The target is the ribonuclease VapC from Actinomycetota.

Target sequence: MTTLADTSVWIDGLRRDVTWLSTTLAASHTVAYTEPVLMELLIGARSEPERETLRRFVSGGRLLPFDAVADFEGAAAINWVGRRRGITVGKVDCLILAVAQRTDAALATRDRRQAELGRMIGIDIAA

Starting minibinder: MKEFKKEIQKFTDDQLENLLSIQDQLIDEMKASGDEESFKDKIELLQKDKAVTKEVLEENAQQ

Predicted complex (target, then binder):
């Protein structure tokens, strides 16, 4: 089972709890990232050393390539599902959900709303 | 450290080998970052976790 790790997993883990990060990643058979996650990590990094550490470590995982033909439309549809049910999830978070849905990956996230919306659209939420 | 050991005792040997690999990768990338000092406490913690992980693997092999 491939698990797509959301931005929040990488950032919170590296900054707050490297023990939790390493055990969470080790429990999955294959850990993946996607280009929207990498973009958010590089934007959110607080220093060049942190940015390099994030870039190098995350890029060692499996890339699930973002698909501009499918994933922008998928993200829009997912956003509408959430809005109809009162769940507000950001645009980049919807892109990440779209990649996970299209690739049949589980999602690891620390964002409660993203997890709830993911479950509604049939994504397996890993820890 | 006791809580960490109890948690990873539930892991398979394959998951424990994954854990060692991830711990090594994190340590290596933090050392290569150009600011190893800012990661000093994290590196030290990962090294301690790694020692415990090896201990659990060795205990499993002795069963």
């Amino acid at each position: 089972m491939t698990t797509l790790a959301d931005t929040s997993v990488w950032i919170d883990g590296l900054r707050r709890d490297v023990t939790w990060l390493s055990t969470t990643l080790a429990a999955s058979h294959t850990v993946a990232y996607t280009e929207p996650v990498l973009m958010e990590l590089l934007i959110g990094a607080r220093s060049e050393p942190e940015r390099e550490t994030l870039r190098r470590f995350v890029s060692g995982g499996r890339l699930l390539p973002f698909d501009a033909v499918a994933d922008f439309e998928g993200a829009a549809a997912i956003n509408w599902v959430g809005r109809r049910r009162g769940i507000t999830v950001g645009k980049v978070d919807c892109l990440i959900l779209a990649v996970a849905q299209r690739t049949d990956a589980a999602l690891a996230t620390r964002d409660r709303r993203q997890a709830e919306l993911g479950r509604m659209i049939g994504i397996d939420i890993a820890a | 450290m006791k809580e960490f050991k109890k948690e990873i005792q539930k892991f398979t040997d394959d998951q424990l080998e994954n854990l060692l690999s991830i711990q090594d990768q994190l340590i290596d990338e933090m050392k290569a970052s150009g600011d190893e000092e800012s990661f000093k406490d994290k590196i030290e913690l990962l090294q301690k976790d790694k020692a415990v992980t090896k201990e659990v693997l060795e205990e499993n092999a002795q069963q």

Every structure and every effect on binding described here comes from computation, not from experiment.

## Mutant 1: M30I

Of the two, the parent and the M30I mutant, the parent is predicted to bind VapC better. M30 sits on the binder's second helix and only grazes the target's L14, V18 and T53. Isoleucine stays just within reach of L14 and T53 but no longer reaches V18. Such faint contacts explain little, though a shorter, β-branched side chain may fit here less comfortably than flexible methionine.

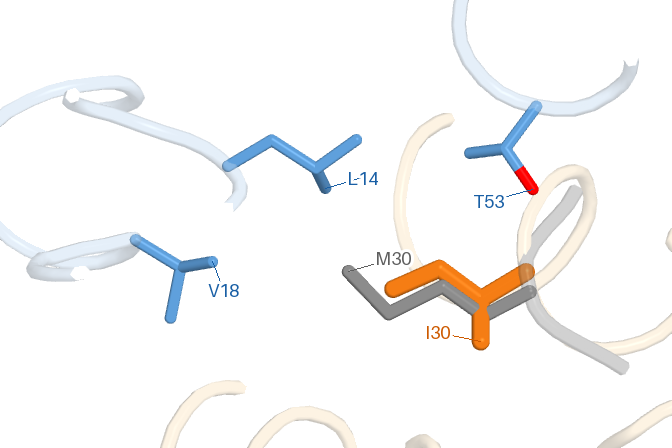
M30I near the target's L14, V18 and T53, with the old side chain in gray, the new one in orange and target residues in blue. Only one of the repeated predictions is pictured each time, with dashes for its possible hydrogen bonds; the text goes by what most predictions agree on, which may be fewer bonds.

## Mutant 2: F4Q and L19Y

Against the target, the F4Q/L19Y form is predicted to perform far worse than the parent. F4, on the binder's first helix, lies against the target's T19 and T23, and glutamine keeps only T19. On the second helix, tyrosine meets the same target residues as L19 does: S22, T23 and A26. Losing a hydrophobic cover for T23 could be costly, as could crowding a large ring against these small residues, but the two effects can't be separated.

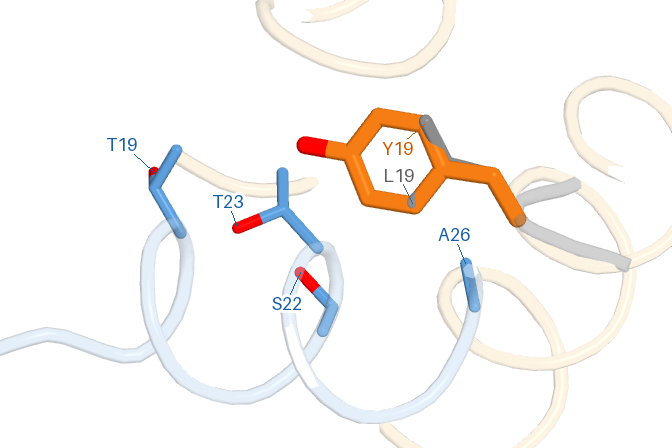
L19Y with the target's T19, S22, T23 and A26.

## Mutant 3: S33K

S33K in the binder weakens predicted binding. S33, late in the second helix, rests against the target's P49. Lysine gives up that contact and brings its positive charge close to the target's R56. Both the lost fit and the repulsion could contribute.

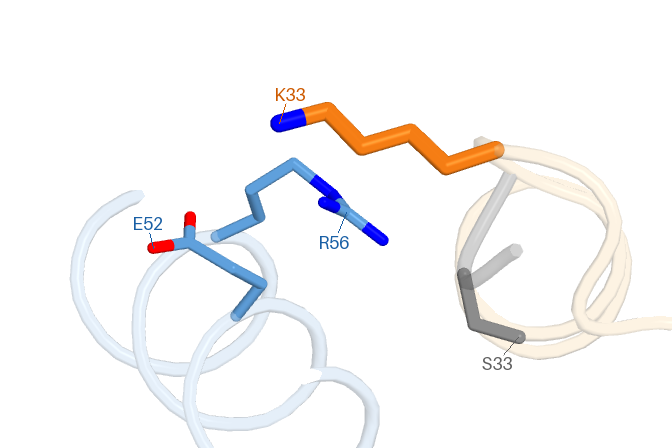
S33K near the target's E52 and R56, with the old binder superimposed on the new pose.

## Mutant 4: S33D

With S33D, modelled binding deteriorates relative to the parent. Aspartate does form a salt bridge with the target's R56, but it too leaves P49. Since both charges fare worse than serine, repulsion can't be the whole story at this position. The close fit of a small residue against the proline may be worth more than an ion pair.

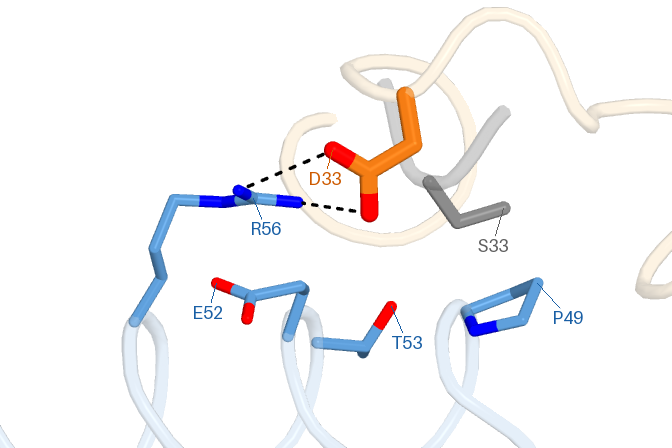
S33D among the target's P49, E52, T53 and R56.

## Mutant 5: Q25F and L46I

Owing to Q25F and L46I together, the complex is expected to weaken. On the binder's second helix, Q25 touches the target's F57, and phenylalanine extends that contact to G60. On the third helix, isoleucine meets the target's V18 just as L46 does.

Elsewhere, the binder's N18 gains a hydrogen bond to the backbone of target S28, and its M30 and F39 settle against target F57 and T53, respectively. The binder's S33, however, comes away from P49. With so much gained, the contacts don't readily explain the decline, although that proline contact is again a casualty.

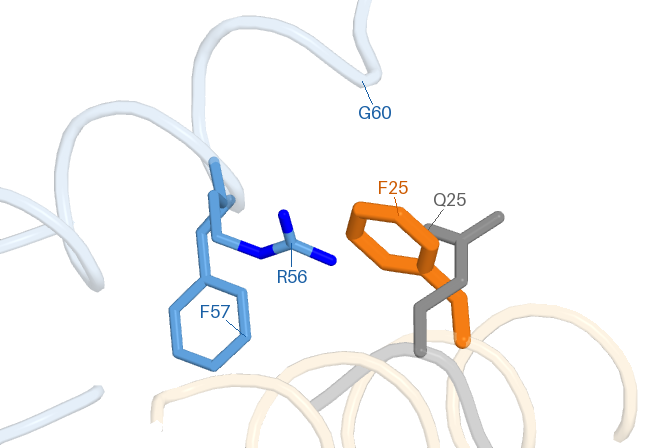
Q25F beside the target's R56, F57 and G60.

## Mutant 6: N18R and Q25R

Between the parent and the N18R/Q25R mutant, the better predicted binder is the mutant. Both positions are on the binder's second helix. N18 hardly reaches the target's A26 and S28, whereas arginine hydrogen-bonds to the backbone of both and lies along A26 and H29. R25 keeps glutamine's contact with the target's F57 and adds a hydrogen bond to its backbone.

A26 and F57 both lie near the ends of target helices, where backbone carbonyls often lack a partner. A long hydrogen-bond donor is well suited to reaching them, which may explain the gain, though neither arginine is tested alone. This mutant becomes the parent.

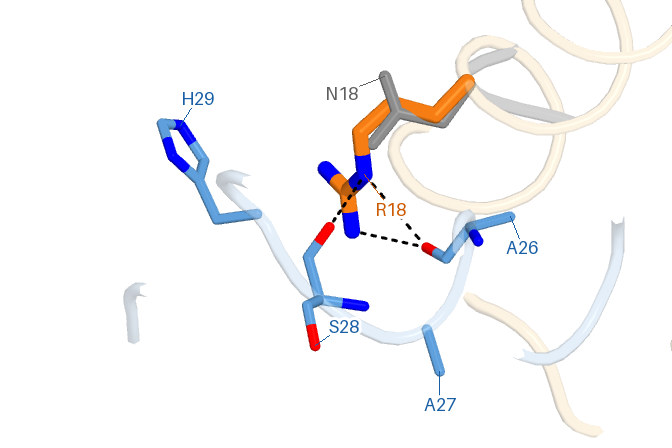
N18R with the target's A26, A27, S28 and H29.

## Mutant 7: S33L

The S33L form is predicted to do worse against VapC than the parent. Leucine meets the target's T53 in place of serine's partner, P49. Positive, negative and hydrophobic replacements have now all lost the proline contact and all done worse, which suggests that the binder needs something small here.

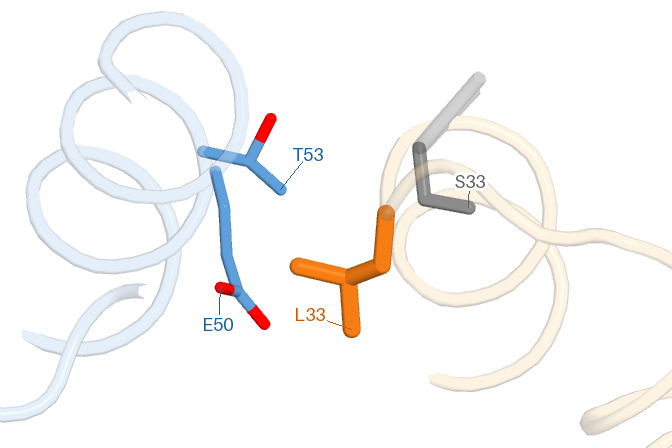
S33L near the target's E50 and T53, with the old binder superimposed on the new pose.

## Mutant 8: E29F and D35S

E29F with D35S greatly weakens predicted binding. In the parent, E29 on the second helix lies against the target's R56 and F57, while D35, in the following loop, touches P49. The mutant can't be placed reliably on the target, so there are no new contacts to interpret. A bulky ring at 29 might obstruct the approach, or the loop might depend on its aspartate.

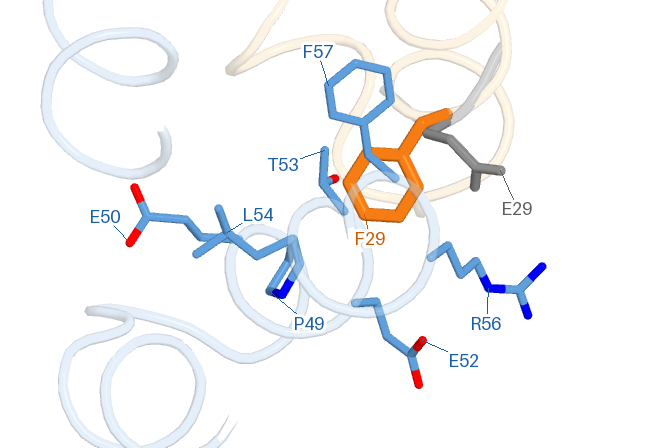
E29F, with the mutant superimposed on the parent's pose, beside target residues including P49, T53, R56 and F57.

## Mutant 9: F11S and E29S

For F11S with E29S, predicted binding falls below the parent's. The binder also docks differently. F11, in the loop after its first helix, normally leans on the target's T23, but serine there ends up brushing S47 and P49. Position 29 leaves the target's R56 and F57 to touch L21 and make a backbone hydrogen bond with S22. Removing the phenylalanine may release an anchor or loosen the binder's fold, but this pair alone can't show which mutation causes the move.

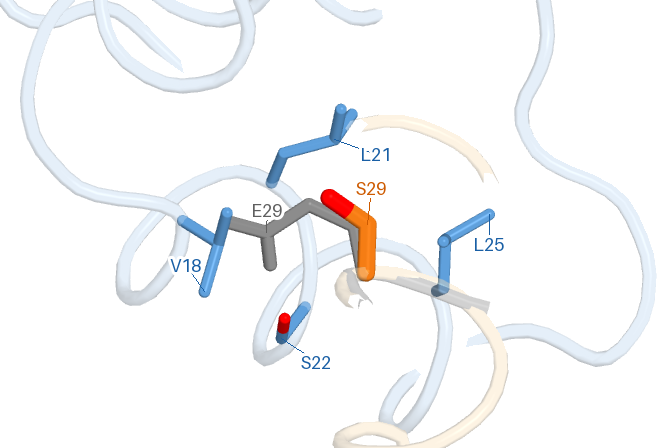
E29S near the target's V18, L21, S22 and L25, with the old binder superimposed on the new pose.

## Mutant 10: M30L

With M30L, the complex is expected to stay about as strong as before. Leucine replaces methionine's glancing contacts with a firmer one to the target's T53, while the binder's L26 shifts from target L21 to V18. This looks like an even trade. Leucine is hydrophobic and, unlike isoleucine, unbranched at the β-carbon, which may be why it is tolerated. The parent keeps M30.

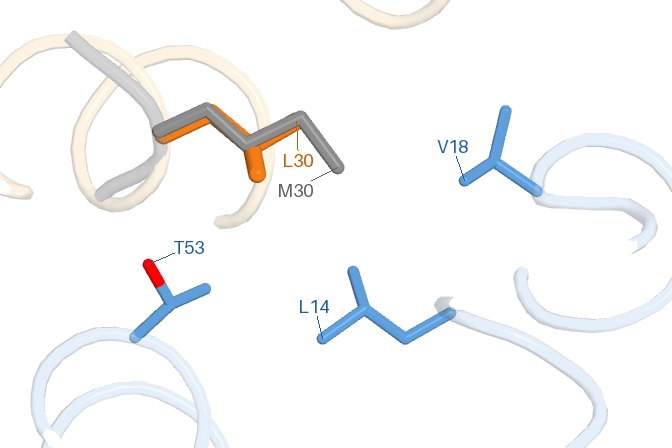
M30L with the target's L14, V18 and T53.

## Mutant 11: E29S

Of the parent and the E29S single mutant, the mutant is predicted to be the better binder. Glutamate lies against the target's R56 and F57. Serine keeps F57, adds a hydrogen bond to its backbone and picks up T53. Nearby, the binder's R25 reaches target G60, its A32 meets R56, and its L26 moves from L21 to V18.

The smaller side chain probably lets the second helix settle closer, which appears to matter more than having a negative charge near R56. The result also points to F11S, alone or in combination, as the problem in mutant 9. E29S joins the two arginines in the parent.

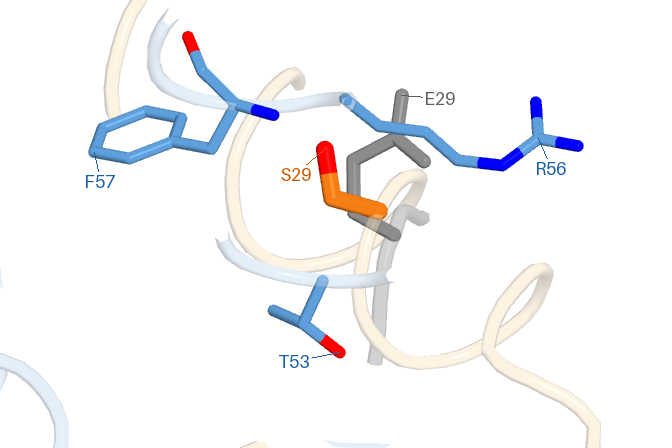
E29S with the target's T53, R56 and F57.

## Mutant 12: E7K

Against the target, the E7K form is modelled as on a par with the parent. E7, on the binder's first helix, makes only marginal contact with the target's T23, and lysine forms a hydrogen bond to it. An exposed bond from a flexible side chain competes with water, so it may add little. The mutation isn't kept.

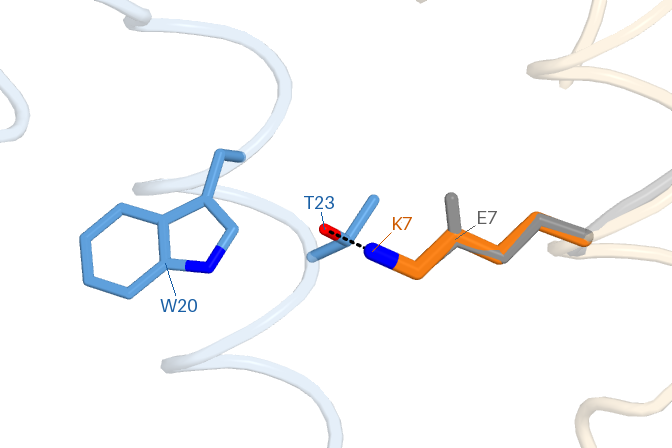
E7K near the target's W20 and T23.

## Mutant 13: A32D and L45Q

A32D with L45Q leaves predicted binding essentially as it is. Aspartate on the second helix touches the target's R56 as alanine does, without forming a salt bridge. On the third helix, L45 only skims the target's V18 and T19, and glutamine sits more firmly against V18. Meanwhile, the binder's F11 loses contact with target T23. These changes may each be minor or may cancel, and neither mutation is carried forward.

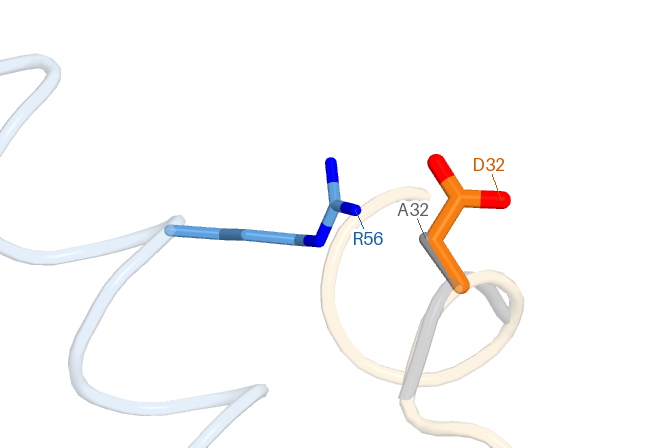
A32D beside the target's R56.

## Mutant 14: M30Q

With M30Q, computed binding deteriorates sharply from the parent's. Glutamine grazes the same target residues as methionine: L14, V18 and T53. The losses appear at its neighbors, where the binder's L26 leaves target V18, and its S29 loses both T53 and the hydrogen bond to the F57 backbone. M30 therefore seems to support the surrounding interface, a job that a polar amide of similar length does poorly.

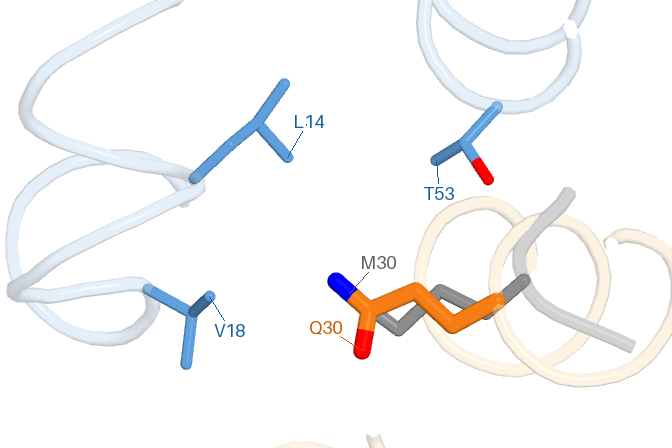
M30Q with the target's L14, V18 and T53.

## Mutant 15: M30R and F39L

Owing to M30R and F39L, the predicted complex weakens drastically. In the parent, M30 is at the fringe of the target's L14, V18 and T53, and F39 on the third helix rests against P49. No trustworthy binding arrangement emerges for the mutant. A charge at 30 being unwelcome would fit the glutamine result, but shrinking F39 could also contribute.

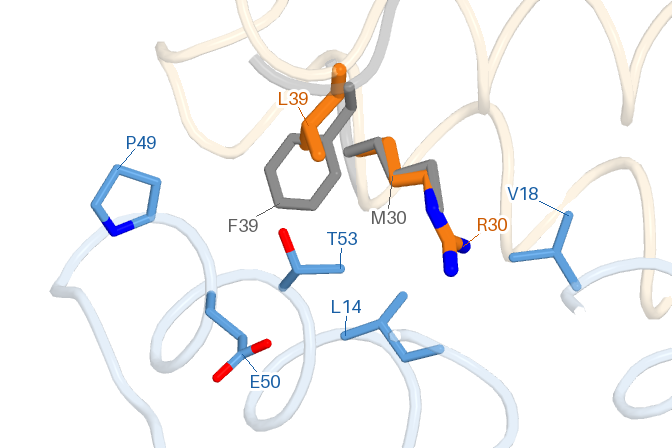
M30R and F39L, with the mutant superimposed on the parent's pose, near the target's L14, V18, P49, E50 and T53.

## Mutant 16: Q23N

Of the two, the parent and the Q23N mutant, neither is clearly the better predicted binder. Q23, on the binder's second helix, scarcely meets the target's S22. The shorter asparagine hydrogen-bonds to it, and the binder's K42 gains a hydrogen bond to the backbone of target L14. The contacts don't explain why this brings no benefit, though the cost of shedding water may offset the new bonds. The parent stays.

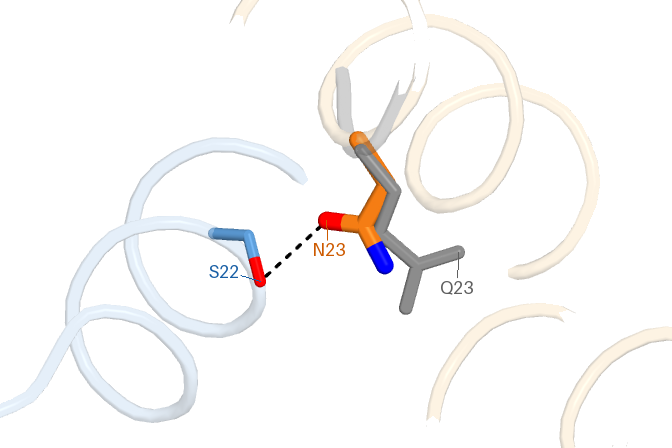
Q23N beside the target's S22.

## What VapC wants from a binder

The best design overall is mutant 11, carrying N18R, Q25R and E29S. It is predicted to bind far better than the starting design, and its modelled interface is a confident one.

Final sequence: MKEFKKEIQKFTDDQLERLLSIQDRLIDSMKASGDEESFKDKIELLQKDKAVTKEVLEENAQQ

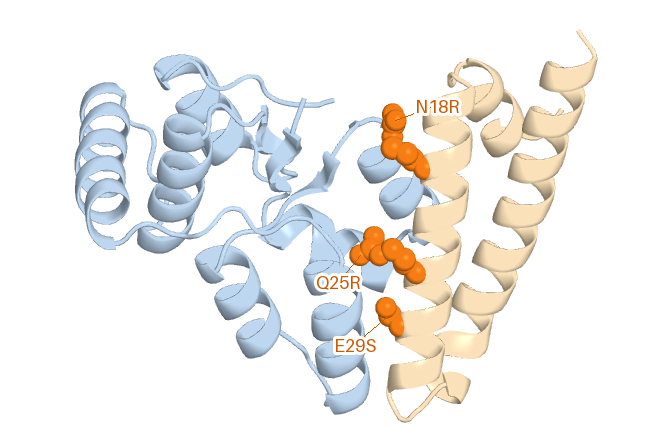
The final complex, with VapC in pale blue, the binder in pale orange and the side chains that differ from the start as orange spheres.

The predictions favor a binder whose second helix carries the interface. Its L19, I22 and L26 form a hydrophobic stripe over the target's V18, S22, T23, L25, A26 and F57. Long donors at 18 and 25, arginines introduced as a pair, reach the target backbone at A26, S28 and F57, and the binder's Q15 bonds to the backbone of A27. Further along, small residues are favored: serine at 29 against target T53 and F57, and serine at 33 against P49. Position 30 does best with methionine or leucine, despite making little direct contact.

Around that helix, the binder's F4 and F11 cover target T23, and its D35 and F39 meet P49. Its K42, L46 and D49 line the target's R15, V18 and T19. These roles rest on modelled contacts or paired mutations, so their individual needs are less certain.

The predictions argue against larger or charged residues at 33, against polar or β-branched ones at 30 and, more tentatively, against bulk at 19 or 29 or removing the binder's phenylalanines. Placing acids near the target's R56 brings no predicted gain, and neither do extra hydrogen bonds from positions 7 and 23. The favored design combines a close fit with hydrogen bonds to the target's backbone.